Side-chain swaps in a nanobody against a Streptomyces DUF1876 protein

The target, a DUF1876 domain-containing protein from Streptomyces: MEAKQWTVQIYLTEDGDETHARAVLSTRDTSTLTGRGTARRNPVDRPVPEIGDELAAGRALEDLAVRLHDVATDDIIQLAGPART

The starting nanobody: QVQLVESGGGLVQPGGSLRLSCAASGSTSRISTMGWYRQAPGEQRESVASMSKFGRTRYADSVKGRFTISRDNAKNTVALQMNSLKPEDTAVYYCHAAGFLGSTFFQYWGQGTQVTVSS

The site was a helical stretch of the target from Asp63 to Gln78, plus the loop from Pro82 to Thr85. It offered acidic side chains (Asp70, Asp74) alongside nonpolar ones (Val66, Ala72, Ile76, Ile77). The nanobody began with its three binding loops, the CDRs, on the helix and its framework against Pro82.

Every structure here, and every gain, loss or neutral result, was estimated by computation rather than measured. All swaps were in the nanobody, and each step was compared with the best design so far, the parent sequence. Residues are numbered sequentially along each chain, not by an antibody scheme.

1. Ser32→Asn/Thr33→Trp changed two neighbors in CDR1. Ser32 had hydrogen-bonded to target Asp70 and touched Thr73, while Thr33 rested on target Ile77. The modelled interaction got stronger, and the pair entered the parent sequence. Asn32 hydrogen-bonded to target Thr73, and Trp33 spread over Asp70, Thr73, Asp74 and Ile77, bonding to the Asp70 backbone. Nanobody Lys53 lost its backbone hydrogen bond to that aspartate. The added contacts may explain the gain, but neither swap can be credited alone.

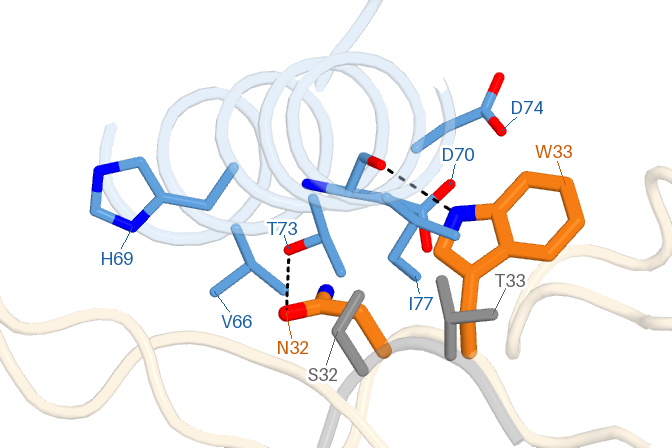
Ser32→Asn/Thr33→Trp near target Asp70, Thr73, Asp74 and Ile77, with old side chains in gray, new ones in orange and target residues in blue. Throughout, dashed lines are the polar contacts of just the one model drawn; the text goes by what most predictions agree on, which may be fewer bonds.

2. Asn32→Lys replaced the amide that lay against target Asp70 and bonded to Thr73. The calculation strongly disfavored it and found no reliable binding pose. Despite the acid nearby, a long, charged lysine probably suited this spot less well than a short polar group.

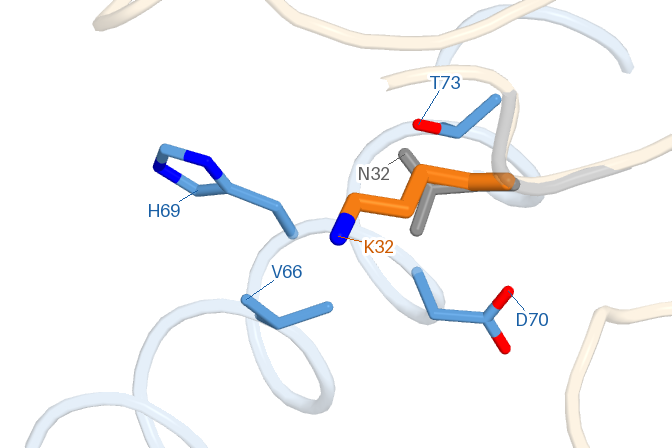
Asn32→Lys laid onto the earlier design's pose, beside target His69, Asp70 and Thr73.

3. Gln107→Glu altered a CDR3 residue with no lasting target contact. This swap was expected to enhance affinity and was kept. Glu107 formed a salt bridge with target Arg84, so a side chain of nearly the same shape seems to have gained a partner by gaining a charge.

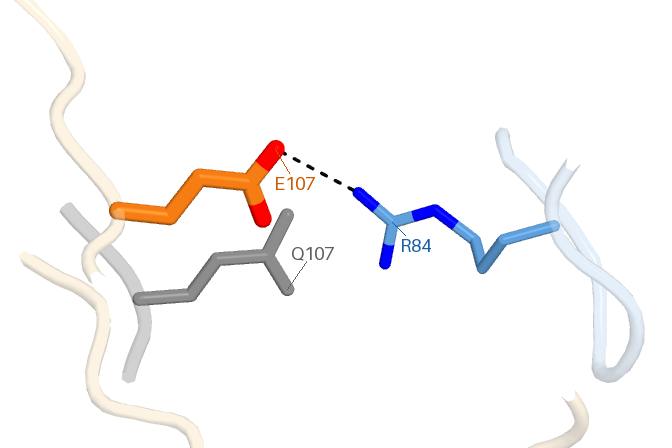
Gln107→Glu with target Arg84.

4. Trp33→Gly removed the ring that covered target Asp70, Thr73, Asp74 and Ile77. Predicted binding became much weaker, and the complex could not be modelled with confidence. Glycine leaves nothing to lay against Ile77 and may also have loosened CDR1.

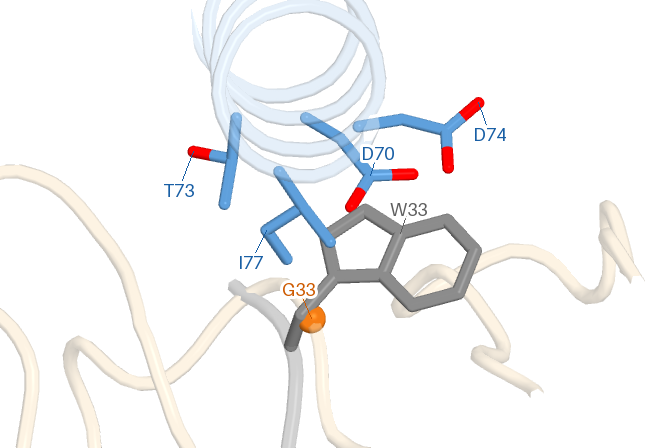
Trp33→Gly opposite target Asp70, Thr73, Asp74 and Ile77.

5. Ser52→Gly trimmed a CDR2 residue that by now only grazed target Asp70. The calculation favored the swap, and it joined the parent sequence. Gly52 made just as little contact, but neighboring Lys53 recovered its backbone hydrogen bond to target Asp70. Extra room or flexibility may have let the loop settle against the helix.

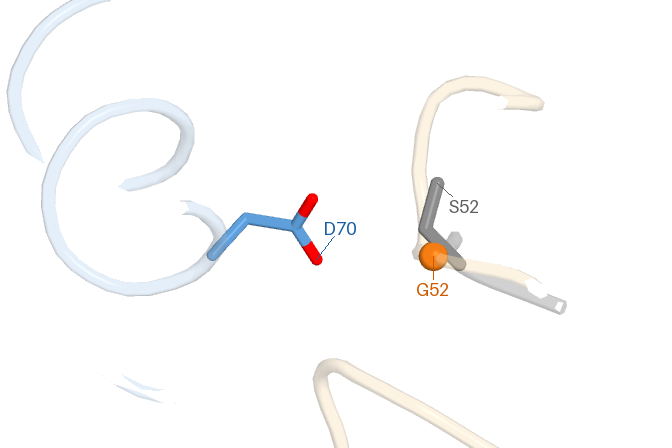
Ser52→Gly near target Asp70.

6. Thr104→Asp put a charge at a CDR3 position that had no steady contact with the target. The modelled interaction was essentially unchanged, so the parent sequence stayed. Asp104 found no partner either, which probably explains why this acid did not help as Glu107 had.

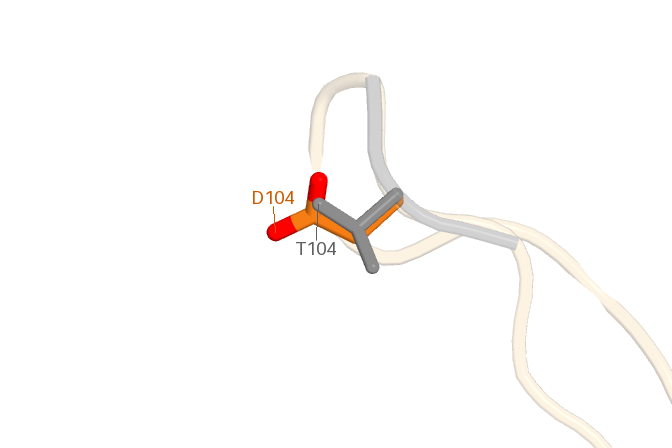
Thr104→Asp, with no target residue close enough to be drawn.

7. Ala98→Gly/Phe100→Leu shrank two CDR3 side chains. Ala98 had brushed target Thr73 and Ile77, and Phe100 had sat on Ala72, Thr73 and Ile76. Together they were expected to reduce affinity sharply, and no dependable pose emerged. Lost nonpolar packing is a plausible cause, though the blame cannot be divided.

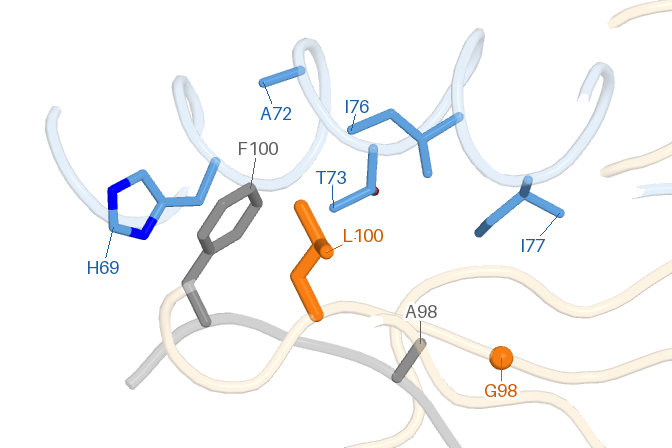
Ala98→Gly/Phe100→Leu facing target Ala72, Thr73, Ile76 and Ile77.

8. Phe54→Leu/Gly102→Leu changed CDR2 and CDR3 together. Phe54 had covered target Val66, Arg67 and Asp70, while Gly102 just reached His69. The modelled interaction got far weaker. Leu54 kept target Arg67 and Asp70 but lost Val66, and Leu102 made no stable contact, although nanobody Ala98 settled onto target Ile77. Either the smaller reach at 54 or the loss of a flexible glycine could have been responsible.

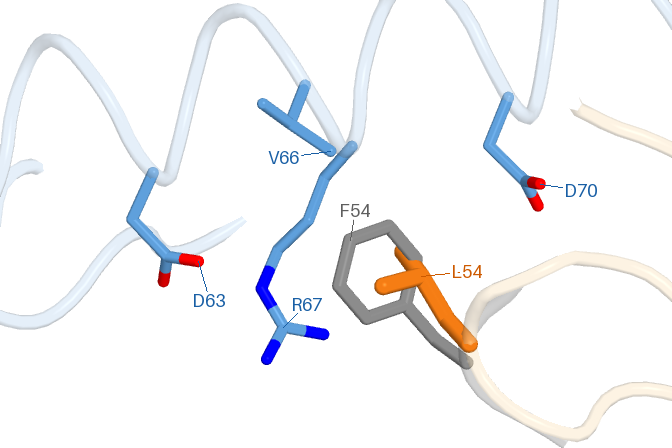
Phe54→Leu beside target Val66, Arg67 and Asp70.

9. Arg30→Ser/Trp33→Thr replaced an arginine with no steady target contact and the tryptophan that spanned target Asp70 to Ile77, restoring the original residue at 33. The pair was expected to enhance affinity and was carried forward. Ser30 stayed out of contact, and Thr33 touched only target Ile77. However, nanobody Asn32 gained a hydrogen bond to the target His69 backbone, and nanobody Arg56 gained a salt bridge to target Asp70 and packing on Asp74. Removing the bulky ring may have let these neighbors engage, though neither swap was tested alone. Tryptophan was evidently dispensable in this setting.

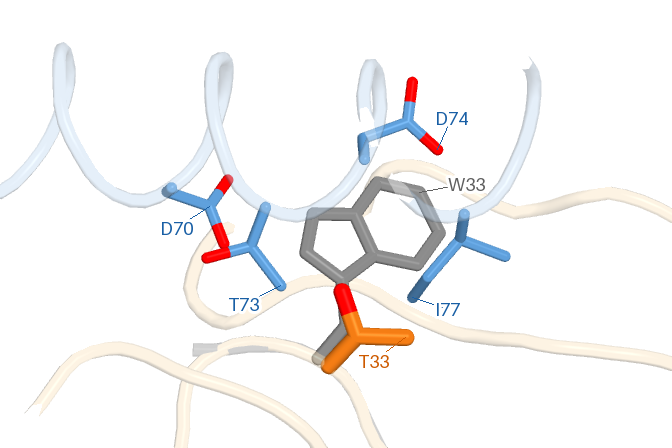
Trp33→Thr opposite target Asp70, Thr73, Asp74 and Ile77.

10. Ala98→Gln enlarged a small CDR3 side chain resting on target Ile77. It was heavily disfavored by the calculation, which could not place the nanobody with confidence. A longer, polar side chain probably had no room against this nonpolar surface.

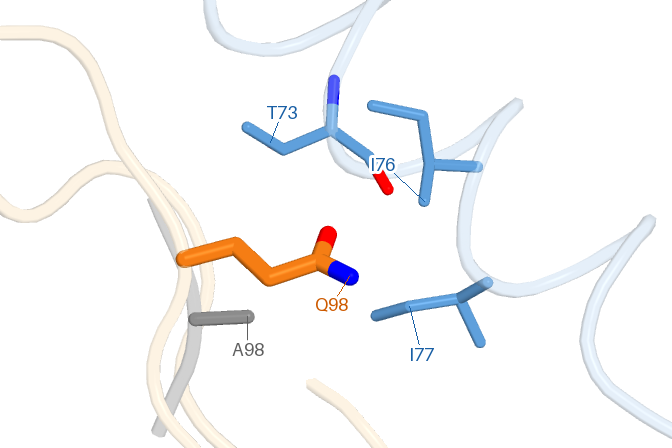
Ala98→Gln near target Thr73, Ile76 and Ile77.

11. Phe100→Trp enlarged the ring lying on target Ala72, Thr73 and Ile76. A large drop in affinity was predicted. Trp100 still reached Ala72 and Ile76 and hydrogen-bonded to Thr73, but nanobody Asn32 lost its bond to the target His69 backbone, and framework Ser47 came away from target Pro82. The bigger ring may have shifted the whole nanobody, costing more than its new bond supplied.

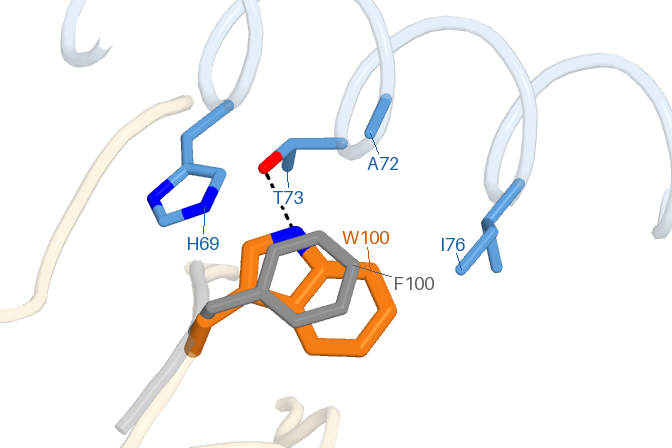
Phe100→Trp against target His69, Ala72, Thr73 and Ile76.

12. Lys53→Arg/Gly99→Ser changed a CDR2 residue with a backbone hydrogen bond to target Asp70 and a CDR3 glycine that skimmed Thr73. The modelled interaction weakened greatly. Arg53 kept the bond and added contact with target Val66, while Ser99 had no steady contact. Elsewhere, nanobody Asn32, Tyr37 and Gln44 lost contacts with the target's His69 backbone, Arg84 and Ala83, respectively. A side chain at 99 may have distorted CDR3, but the two effects were not separated.

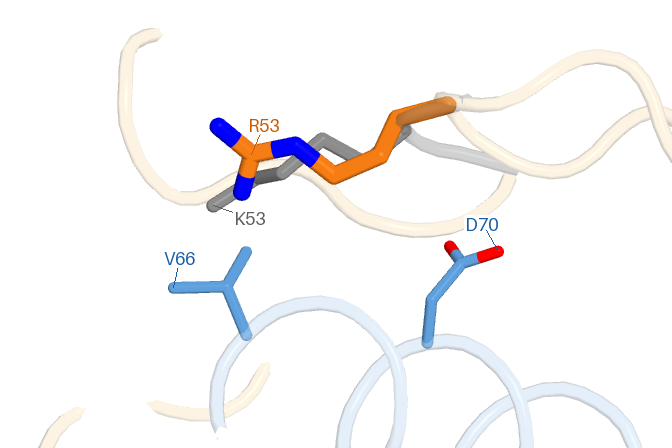
Lys53→Arg near target Val66 and Asp70.

13. Gly99→Phe/Glu107→Lys put a ring on the glycine beside target Thr73 and reversed the charge that paired with Arg84. The calculation strongly disfavored the combination and gave no trustworthy pose. Lysine would be expected to repel the arginine, and phenylalanine could have crowded the helix. Either might have been enough.

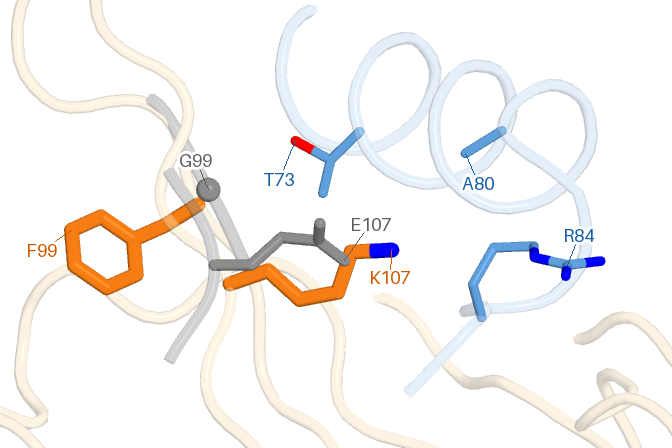
Gly99→Phe/Glu107→Lys with target Thr73, Ala80 and Arg84.

14. Gly99→Val changed only the glycine next to target Thr73. It was expected to reduce affinity greatly, and again no pose was convincing. Together with the serine and phenylalanine variants, this suggests that position 99 lacked space for a side chain or needed a backbone shape that glycine adopts easily.

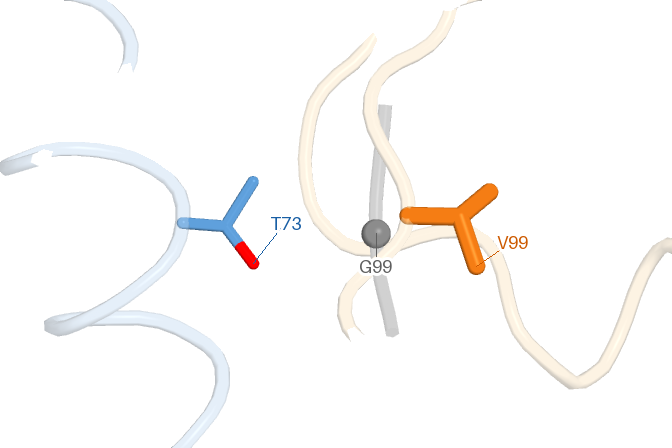
Gly99→Val laid onto the earlier design's pose, next to target Thr73.

15. Arg56→Phe replaced the CDR2 residue that formed a salt bridge with target Asp70 and leaned on Asp74. The modelled interaction became much weaker. Phe56 touched both aspartates but could offer neither a positive charge. Nanobody Asn32 also lost its hydrogen bond to the target His69 backbone, and new contacts elsewhere, including a Phe54 backbone bond to target Asp70, did not compensate. This acidic patch apparently preferred an opposite charge to a nonpolar ring.

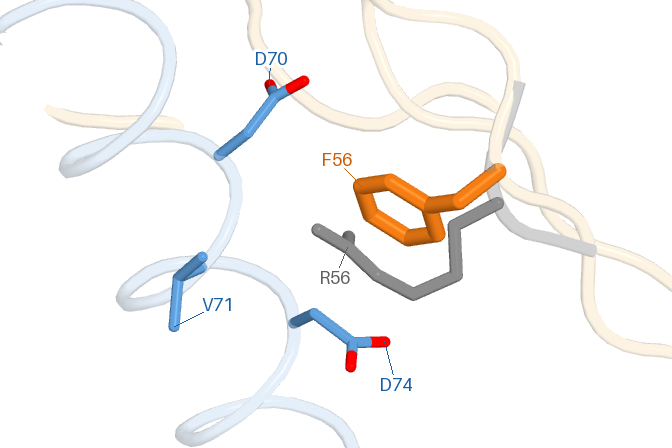
Arg56→Phe facing target Asp70, Val71 and Asp74.

16. Phe54→Pro/Phe105→Leu removed two rings, one from target Val66, Arg67 and Asp70, the other from Thr73 and Ile76. Predicted affinity fell steeply, with no well-defined pose. Both swaps reduced the surface available for packing, and proline may also have bent CDR2, so the cause cannot be pinned on either.

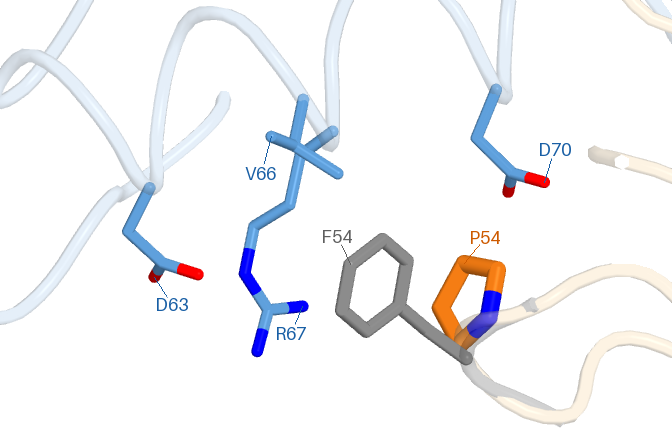
Phe54→Pro laid onto the earlier design's pose, near target Val66, Arg67 and Asp70.

17. Phe105→Val changed just the CDR3 ring on target Thr73 and Ile76. This swap was strongly disfavored by the calculation and left the binding pose uncertain. Valine is nonpolar too, but it was probably too short to cover the same patch.

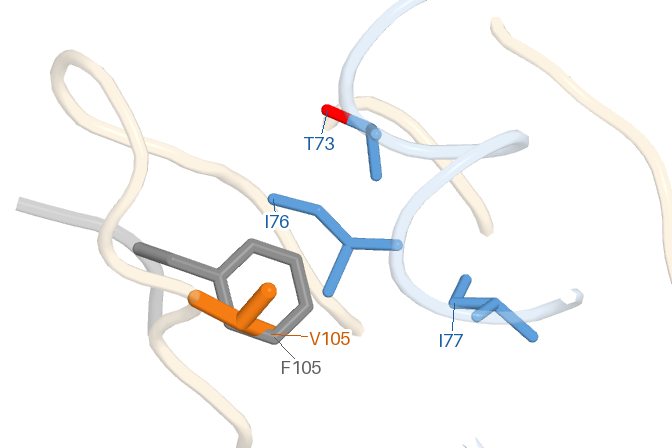
Phe105→Val laid onto the earlier design's pose, by target Thr73, Ile76 and Ile77.

18. Phe54→Ser/Arg56→Lys altered the ring over target Val66, Arg67 and Asp70 and the arginine that paired with Asp70. The pair was expected to reduce affinity substantially. Ser54 hydrogen-bonded to Asp70 and still touched Arg67, but left Val66. Lys56 made no salt bridge and only brushed target Asp74, while nanobody Asn32 lost its hydrogen bonds to target His69 and Thr73. The new polar contacts apparently did not make up for these losses.

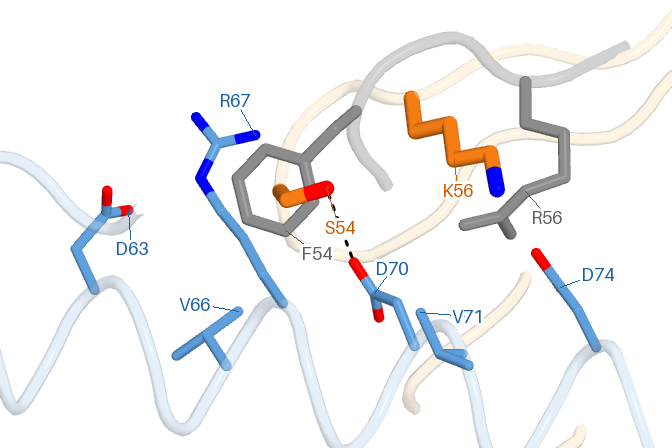
Phe54→Ser/Arg56→Lys with target Val66, Arg67, Asp70 and Asp74.

19. Phe54→Ser alone took the ring off target Val66, Arg67 and Asp70 while leaving Arg56 in place. The modelled interaction was again far weaker. Ser54 bonded to target Asp70, and nanobody Thr33 to target Asp74, but Asn32 lost the same hydrogen bonds as before. The ring seems to have supplied packing and helped hold the neighboring loop in position. Serine was enough to cause a large loss, so the effect of lysine in the previous step remains unknown.

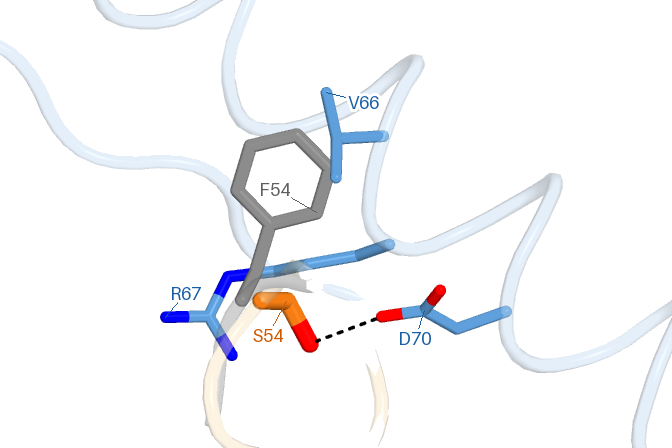
Phe54→Ser with the old nanobody laid onto the new pose, beside target Val66, Arg67 and Asp70.

The best design came from step 9 and differed from the start by Arg30→Ser/Ser32→Asn/Ser52→Gly/Gln107→Glu. The calculation favored it over the starting nanobody by a wide margin, though confidence in its predicted interface was only moderate.

Its sequence: QVQLVESGGGLVQPGGSLRLSCAASGSTSSINTMGWYRQAPGEQRESVASMGKFGRTRYADSVKGRFTISRDNAKNTVALQMNSLKPEDTAVYYCHAAGFLGSTFFEYWGQGTQVTVSS

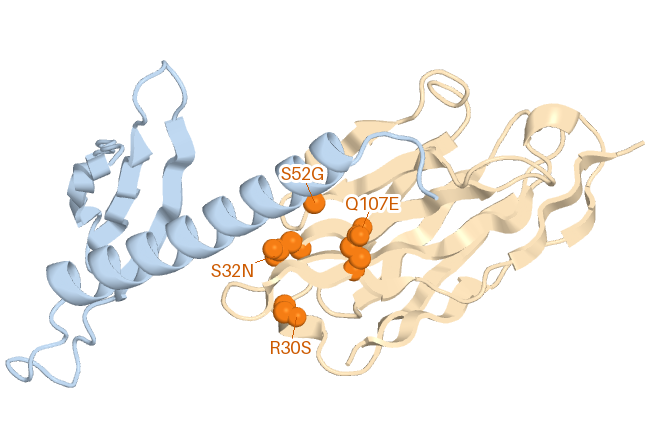
The whole final complex, with the target in pale blue, the nanobody in pale orange and the side chains that differ from the start as orange spheres.

Against this target, the predictions favored nonpolar packing on the helix with matched charges nearby. Nanobody Phe54 covered target Val66 and Arg67, while Phe100 and Phe105 shared the patch around Thr73 and Ile76. The compact Thr33 and Ala98, along with His96, met target Ile77. A short polar Asn32 bonded to target Thr73 and the His69 backbone. Nanobody Arg56 and Arg58 paired with target Asp70 and Asp74, and Glu107 with target Arg84, on the loop that the framework also held. Glycine was favored at nanobody positions 52 and 99.

The predictions argued against shrinking the rings at nanobody positions 54 and 105, enlarging the one at 100, or adding bulk at 98 or 99. They also disfavored lysine at 32, glycine at 33 and a nonpolar ring in place of Arg56. New hydrogen bonds did not rescue swaps that disturbed the surrounding contacts, and an added charge brought no predicted benefit where it had no partner.